# Nanobody substitutions against a DUF4325 domain-containing protein

This site asks a binder to cover exposed aromatic rings while also accommodating the charged side chains and polar backbone groups around them. It spans helices, strands and loops of a DUF4325 domain-containing protein from Actinomycetes, and the binder is a nanobody (VHH). Every structure described here, and every gain, loss or tie, is estimated by computation rather than measured.

Target sequence: MGDRHVFEDSQDERGSRRYADAYLDGDGRLVLSIHDLGPVVEDFFGCFEYESFTTFSVEQTTRLRADLGEDLIAAIGERFASQRELAEYAAALVGSGEHWSRAGD

Starting nanobody: QVQLQESGGGLVQAGGSLRLSCAASGRTRRIIAYGWYRQAPGKEREFVATIDYNDYTVYADSVKGRFTISRDNAKNTVYLQMNSLKPEDTAVYYCAATLNGGRLVNLRRESAYDYWGQGTQVTVSS

A model of the two together, with the target as the first chain:
């Protein structure tokens, strides 16, 4: 099992999907990701896919591990009910990560 | 085409508050994110705050805890609430927007933003 915690993997009655998670990347950085697909994206952007990533540096991730626990992803899953809750906590403690996003064709 | 028009700037005493607004018009449907930047005399333009489609916000360290970015999608408007203002906050404040271009962009970086307003002056006196 990859070192990943899934906060949301949902689909509405129109077929719109949302996937939100937290994981460590290959460089040991904490990443929070969101993927939205389908009619909800089409209504808002006129395309089918939206995604975003918030990446904390290795230094920020190390500080989060020191605060939350050595098994960071497990600790995140136990402590936070939503990705937003985690994101707010992390930003207050170690500063905002770099935020990337796109909406596709 | 997107047009951005800032308003709400002015003169305020240190410790005071201002709220900036940025009204977007034109083809606003594909705006992924809005940002606020500022430029003080003799300095390079610097990042202040950004807000994306999911209301994820990022702030510069110098304004964190004092400034709040928000938006009203029904009005195609983004706001910057500025509290506890300091003389160092004196600058021209620019609203910026980035559209759906199909590419992944870092919303903290100036190069992510395709459209810019004309700016509104904020002056904080001691």
């Amino acid at each position: 099992m990859g070192d990943r915690h899934v906060f949301e993997d949902s689909q509405d009655e129109r077929g719109s999907r949302r996937y939100a998670d937290a994981y460590l990347d290959g460089d040991g950085r904490l990443v929070l990701s969101i993927h939205d697909l389908g009619p909800v994206v089409e209504d808002f952007f006129g395309c089918f896919e939206y995604e975003s990533f918030t990446t904390f540096s290795v230094e920020q991730t190390t500080r989060l591990r020191a605060d939350l626990g050595e098994d960071l992803i497990a600790a995140i899953g136990e402590r936070f009910a939503s990705q937003r809750e985690l994101a707010e906590y992390a930003a207050a403690l170690v500063g905002s990560g770099e935020h990337w996003s796109r909406a596709g064709d | 085409q997107v047009q951005l028009q800032e308003s709400g700037g002015g003169l305020v005493q240190a410790g005071g508050s201002l709220r900036l607004s940025c009204a977007a018009s034109g083809r606003t449907r594909r705006i992924i994110a809005y940002g606020w930047y500022r430029q003080a005399p003799g300095k390079e333009r610097e990042f202040v705050a950004t807000i994306d489609y999911n209301d994820y916000t990022v702030y510069a360290d110098s304004v964190k805890g004092r400034f709040t970015i928000s938006r009203d999608n029904a009005k195609n408007t983004v706001y910057l609430q500025m509290n506890s203002l300091k003389p160092e906050d004196t600058a021209v404040y620019y609203c910026a927007a980035t559209l759906n271009g199909g590419r992944l962009v870092n919303l903290r970086r100036e190069s992510a933003y395709d459209y810019w307003g004309q700016g509104t002056q904020v002056t904080v006196s001691s």

Residues are numbered sequentially along each chain, not by an antibody scheme. Each candidate is built on and compared with the reference, the best design so far, and its substitutions are kept only if it ranks higher.

1. Glutamine in place of Arg108, in the binder's CDR3, ranks far higher and becomes the reference. Arginine only grazes target His99, whereas glutamine hydrogen-bonds to the backbone of target Gly97 and His99 and rests against Glu98. Its shorter, neutral side chain probably fits these backbone groups better, outweighing the loss of binder Asp52's packing against His99.

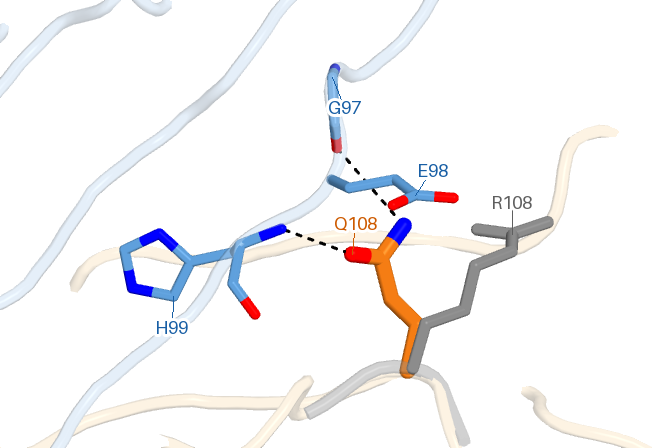
Glutamine (orange) in place of binder Arg108 (gray), with target Gly97, Glu98 and His99 in blue. These views use one predicted model apiece and draw its polar contacts as dashes; the description keeps to bonds found in a majority of the models.

2. Isoleucine in place of Tyr56, in CDR2, comes out ahead in the prediction and is kept. Tyrosine lies against target Thr54, Ala87 and His99, while isoleucine retains only His99. Binder Ile32 gains contact with target Tyr50, and binder Asn54 loses a backbone hydrogen bond to target Arg84. A compact side chain may let the neighboring loops settle better.

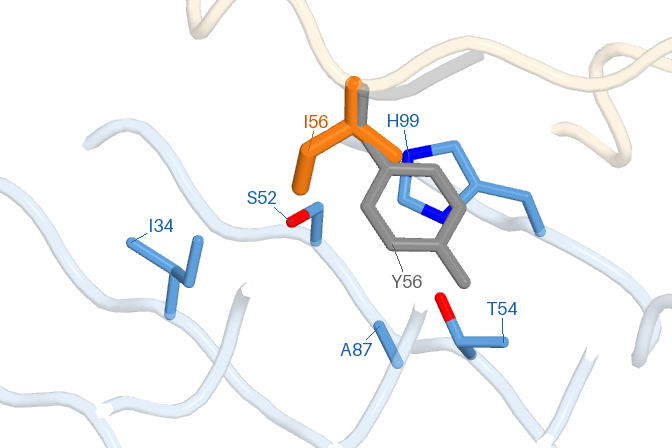
Isoleucine in place of binder Tyr56, with target Thr54, Ala87 and His99.

3. With phenylalanine in place of Arg29, in CDR1, the candidate ranks about level. Arginine skims target Phe44, Phe45 and Gly46, and the new ring only brushes Phe44, so neither engages this aromatic patch closely. A new hydrogen bond from binder Arg30 to the target Phe45 backbone brings no evident advantage.

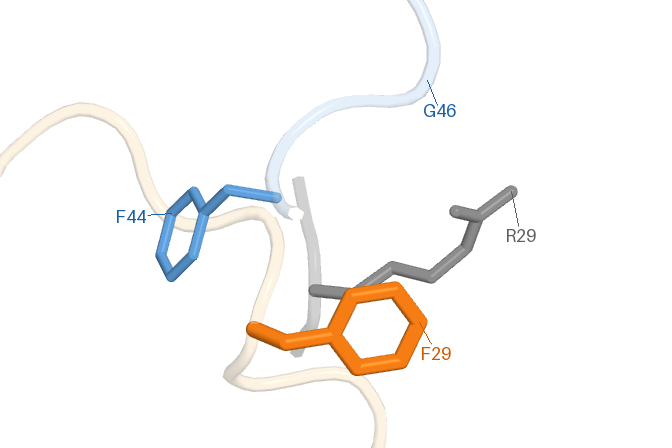
Phenylalanine in place of binder Arg29, with target Phe44 and Gly46.

4. Phenylalanine in place of Asn100, in CDR3, ranks lower. The ring keeps asparagine's contact with target Ala103 and adds Cys47 and Gly104, while binder Arg109 gains a salt bridge to target Glu98. These added contacts do not explain the drop, though the ring may be too bulky for the loop.

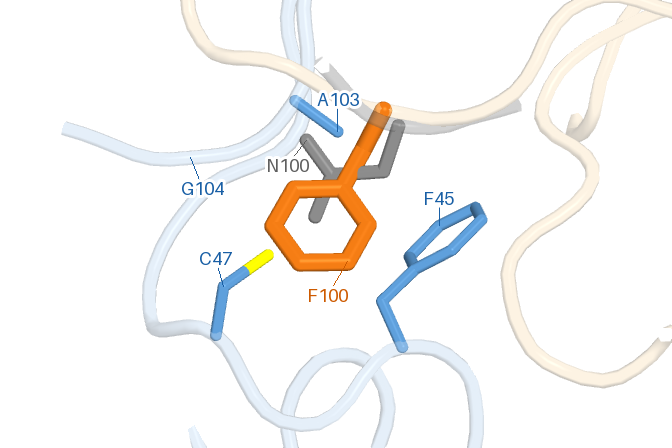
Phenylalanine in place of binder Asn100, with target Cys47, Ala103 and Gly104.

5. Threonine in place of Ile32, in CDR1, comes out behind. Isoleucine sits against target Tyr50 and Ala103, whereas threonine keeps Tyr50 and trades Ala103 for Phe45. A smaller, more polar side chain probably suits this hydrophobic patch less well, even though binder Arg30 and Asn100 pick up contacts.

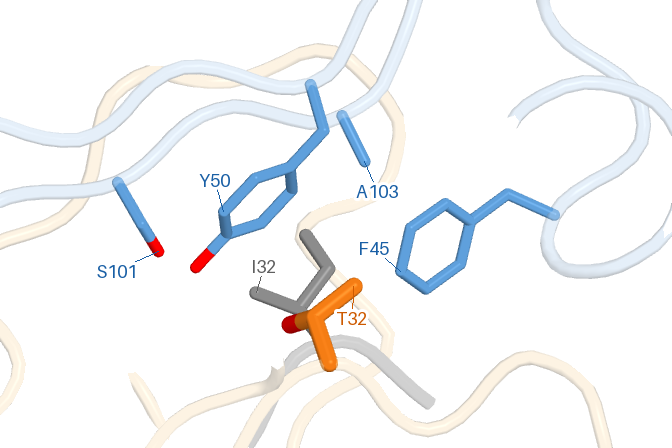
Threonine in place of binder Ile32, with target Phe45, Tyr50 and Ala103.

6. Leucine in place of Ile56, in CDR2, ranks lower. Both isomers lean on target His99, but binder Ile32 loses its contact with target Tyr50, and gains along CDR3 do not compensate. Since isoleucine outranks both leucine and tyrosine, its branching close to the backbone may matter more than hydrophobicity alone.

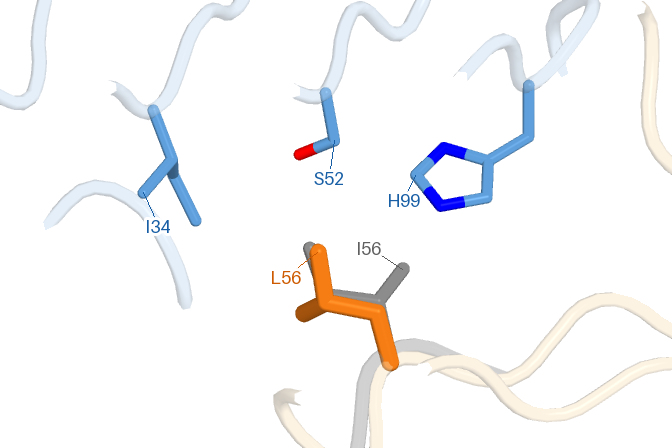
Leucine in place of binder Ile56, with target Ile34, Ser52 and His99.

7. Leucine in place of Asn54, in CDR2, leaves the ranking essentially unchanged. Asparagine's hydrogen bonds to target Arg18 and Asp36 give way to nonpolar contacts with Ile34 and Tyr50. This part of the target offers both kinds of partner, and the exchange appears roughly even.

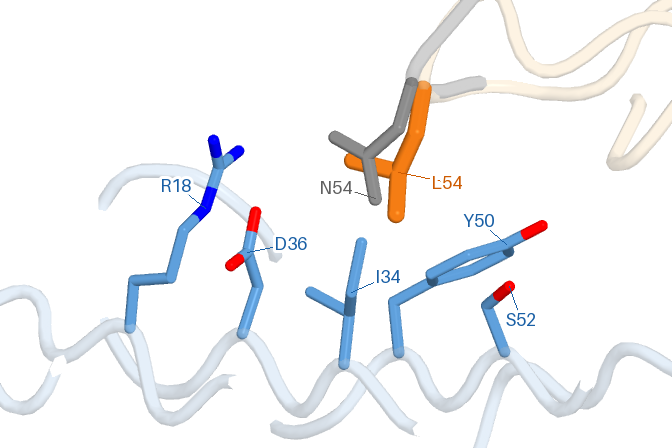
Leucine in place of binder Asn54, with target Arg18, Ile34, Asp36 and Tyr50.

8. Leucines in place of both Tyr53 and Ile56, in CDR2, put the candidate far behind. Tyrosine nestles among target Phe44, Phe45 and Tyr50, but its replacement reaches only Tyr50. Binder position 56 still meets target His99. The drop exceeds that for Leu56 alone, suggesting that losing the ring's fit in the aromatic cluster carries its own cost.

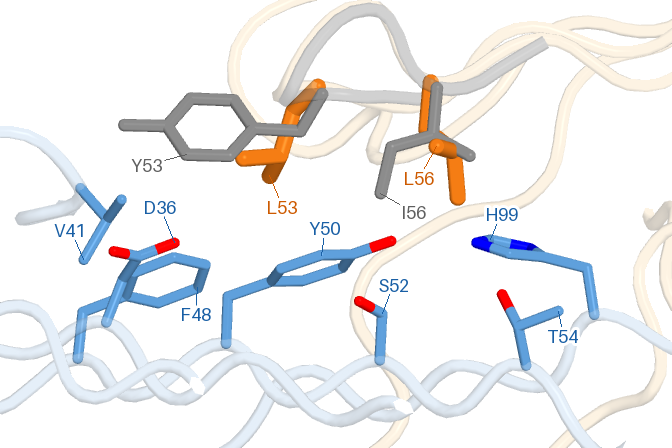
Leucines in place of binder Tyr53 and Ile56, with target residues including Tyr50 and His99.

9. With asparagine in place of Leu104, in CDR3, the candidate ranks lower. Leucine covers target Phe53, Trp100, Ser101 and Arg102. Asparagine stays against Trp100 and hydrogen-bonds to the Ser101 backbone, which seems a poor return for giving up broad nonpolar contact across these strands.

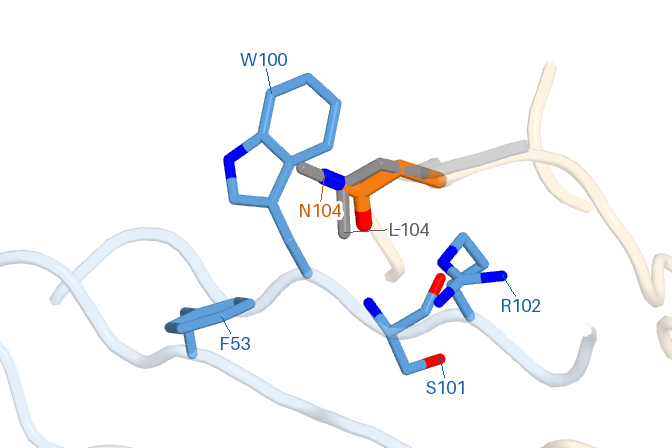
Asparagine in place of binder Leu104, with target Phe53, Trp100, Ser101 and Arg102.

10. Tyrosine in place of Arg103, in CDR3, roughly ties with the reference. Either side chain makes only glancing contact with target Ser101 and Arg102, which may be why exchanging a charge for a ring matters little. Binder Gly102 gains a backbone hydrogen bond to target Arg102 without clear benefit.

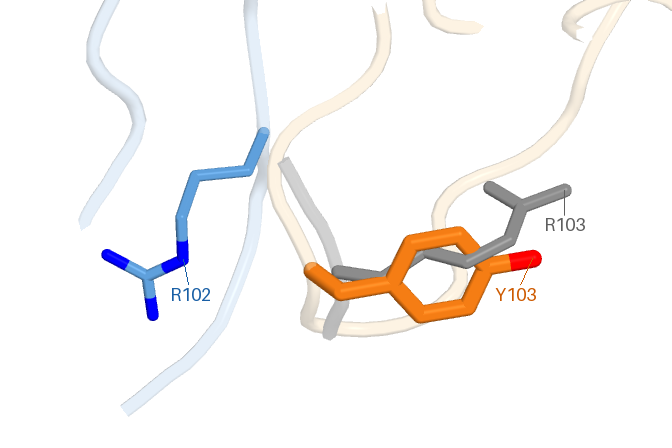
Tyrosine in place of binder Arg103, with target Arg102.

11. Serine in place of Asp52, in CDR2, ranks far lower. Aspartate hydrogen-bonds to both target Tyr50 and His99, while serine scarcely reaches either. Binder Asn54 also loses its bond to target Asp36. The carboxylate likely has the length and the paired oxygens needed to bridge two strands and steady CDR2.

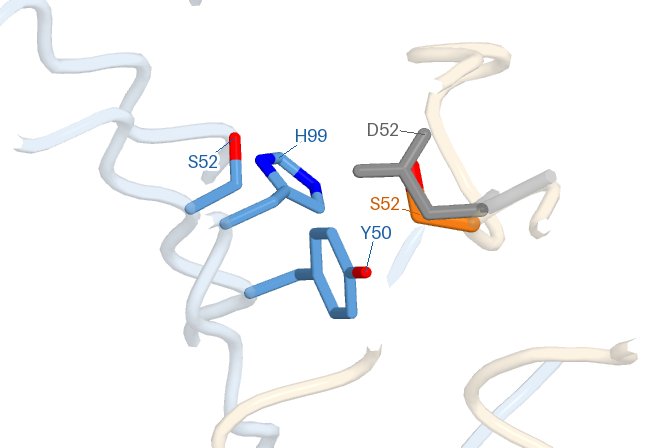
Serine in place of binder Asp52, with target Tyr50, Ser52 and His99.

12. Glutamine in place of Gly102, in CDR3, comes out far behind in the prediction. Glycine lightly contacts target Arg102 and Ala103. The candidate cannot be placed reliably on the target, so its contacts are unknown. The loop may need glycine's flexibility or lack room for a side chain.

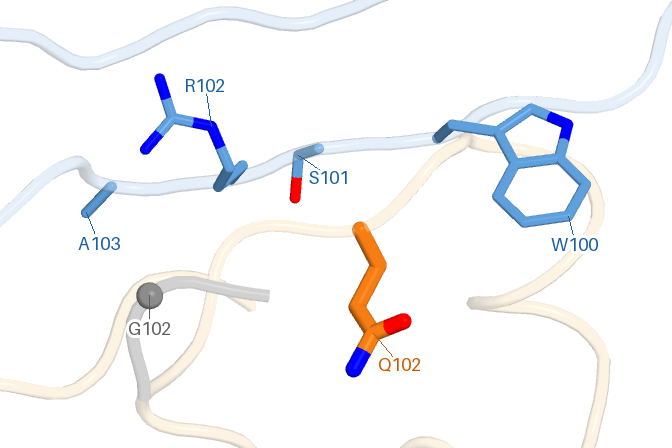
Glutamine in place of binder Gly102, overlaid on the reference's pose, with target Trp100, Ser101, Arg102 and Ala103.

13. Glycine in place of Asp55 (CDR2) and proline in place of Asn100 (CDR3) together rank higher, and both are carried forward. Position 55 gives up a marginal contact with target Arg84, while proline keeps target Ala103 and adds Phe45. Binder Gly101 gains a backbone-to-backbone hydrogen bond with Ala103, and binder Arg30 and Asp52 settle against target Phe45 and His99, respectively. Proline may hold CDR3 in a useful shape, but neither substitution is tested alone.

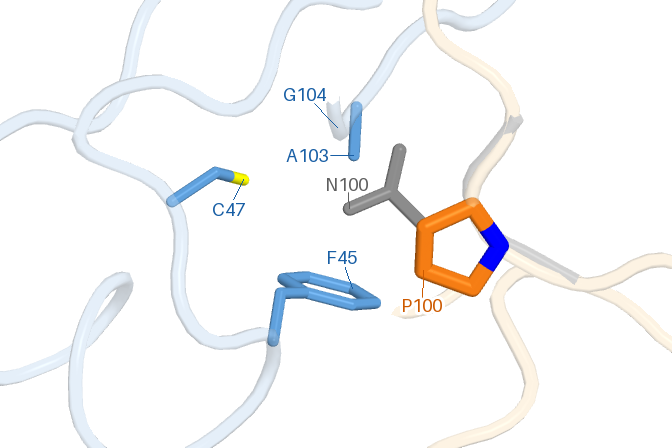
Proline in place of binder Asn100, with target Phe45, Cys47, Ala103 and Gly104.

14. Leucine in place of Thr98, in CDR3, ranks about the same. Neither residue makes lasting contact with the target, so the extra nonpolar surface apparently has nothing to act on at the interface.

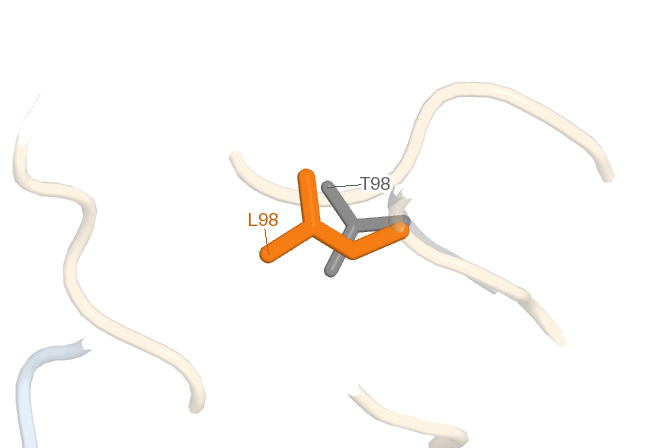
Leucine in place of binder Thr98, with no target residue near enough to show.

15. Glycine in place of Arg30 (CDR1) with aspartate in place of Asn106 (CDR3) comes out about even. Arginine's contact with target Phe45 gives way to a backbone-to-backbone hydrogen bond with Phe44, and binder Arg29 bonds to the backbone of target Glu42 and Asp43. Aspartate stays against target Trp100 but replaces a hydrogen bond to Glu98 with a close approach of two negative charges. A gain in CDR1 may be cancelling a cost in CDR3.

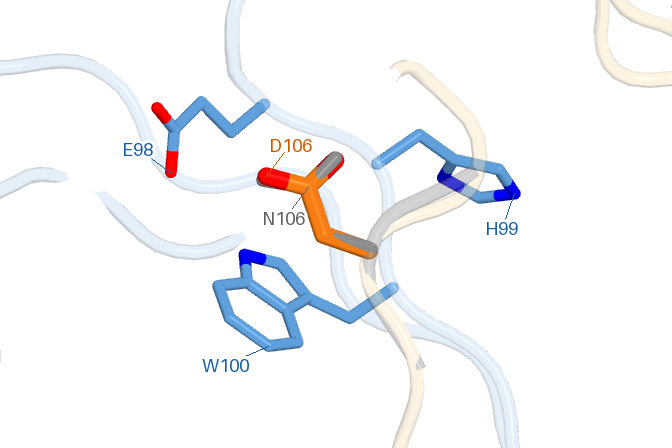
Aspartate in place of binder Asn106, with target Glu98, His99 and Trp100.

16. Phenylalanine in place of Asp52 (CDR2) with aspartate in place of Gly102 (CDR3) ranks far lower. The ring meets target Ser52 and His99 but cannot supply the hydrogen bonds to Tyr50 and His99. Binder position 102 loses its backbone bond with target Ala103, and binder Asn54 loses its bonds to target Arg18 and Asp36. Both substituted positions are sensitive when changed singly, so either could contribute.

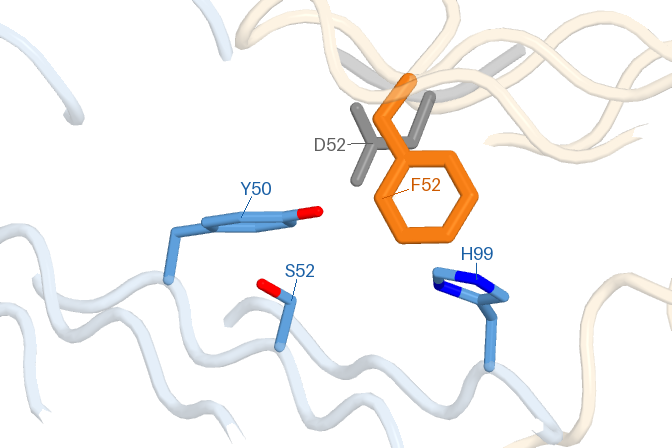
Phenylalanine in place of binder Asp52, with target Tyr50, Ser52 and His99.

17. Glycine in place of Arg30 (CDR1) with tryptophan in place of Leu104 (CDR3) comes out ahead, and both are kept. Glycine again exchanges contact with target Phe45 for a backbone bond with Phe44. Tryptophan retains leucine's contacts with target Phe53, Trp100, Ser101 and Arg102 and extends to Glu51. Its broad ring plausibly suits this partly aromatic surface, though the gain cannot be assigned to either substitution alone.

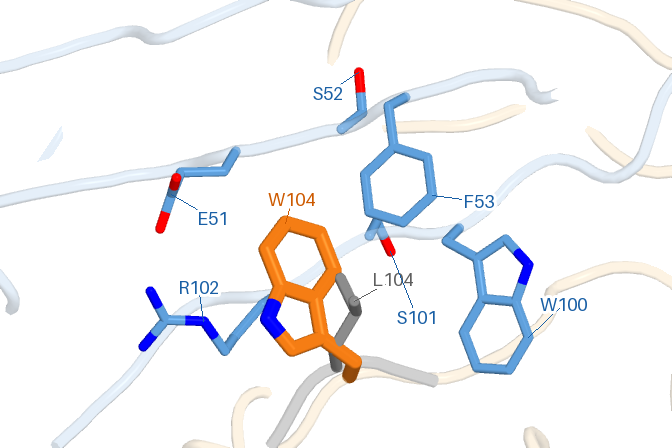
Tryptophan in place of binder Leu104, with target Glu51, Phe53, Trp100 and Arg102.

Candidate 17 is the best design overall. It carries Gly30, Gly55, Ile56, Pro100, Trp104 and Gln108, ranks far higher than the start, and has a confidently predicted interface.

Final nanobody: QVQLQESGGGLVQAGGSLRLSCAASGRTRGIIAYGWYRQAPGKEREFVATIDYNGITVYADSVKGRFTISRDNAKNTVYLQMNSLKPEDTAVYYCAATLPGGRWVNLQRESAYDYWGQGTQVTVSS

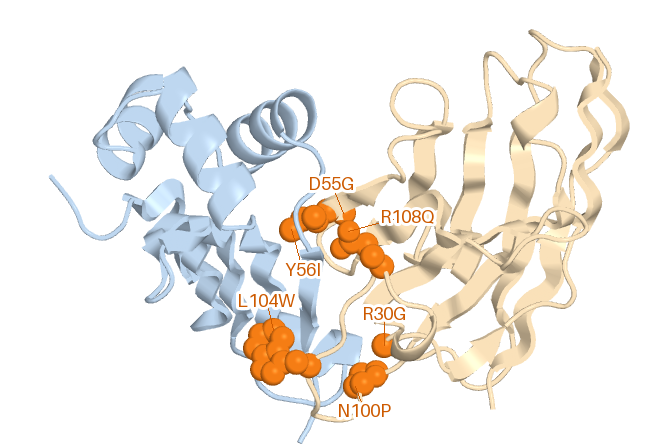
The final complex, with the target pale blue, the binder pale orange and side chains that differ from the start as orange spheres.

## What the predictions favor

In CDR2, the predictions favor aspartate at 52 to bridge target Tyr50 and His99, tyrosine at 53 among target Phe44, Phe45 and Tyr50, and isoleucine at 56 against target His99. Binder position 54 accepts either asparagine or leucine. In CDR1, hydrophobic isoleucine is preferred at 32.

In CDR3, they favor a backbone that hydrogen-bonds along target His99, Ser101 and Ala103, with binder Gln108 adding its amide to that network. Binder position 102 does best as glycine, and 104 as a large hydrophobic residue over target Phe53 and Trp100. The binder's Gly55 with Pro100, and Gly30 with Trp104, are supported only as pairs.

The changes to avoid in the binder are removing the carboxylate at 52 or the ring at 53, adding a side chain at 102, and placing small polar residues at 32 or 104, leucine at 56 or phenylalanine at 100. Aspartate at 106 merits caution beside target Glu98. The substitutions tried at binder positions 29, 98 and 103 make little predicted difference.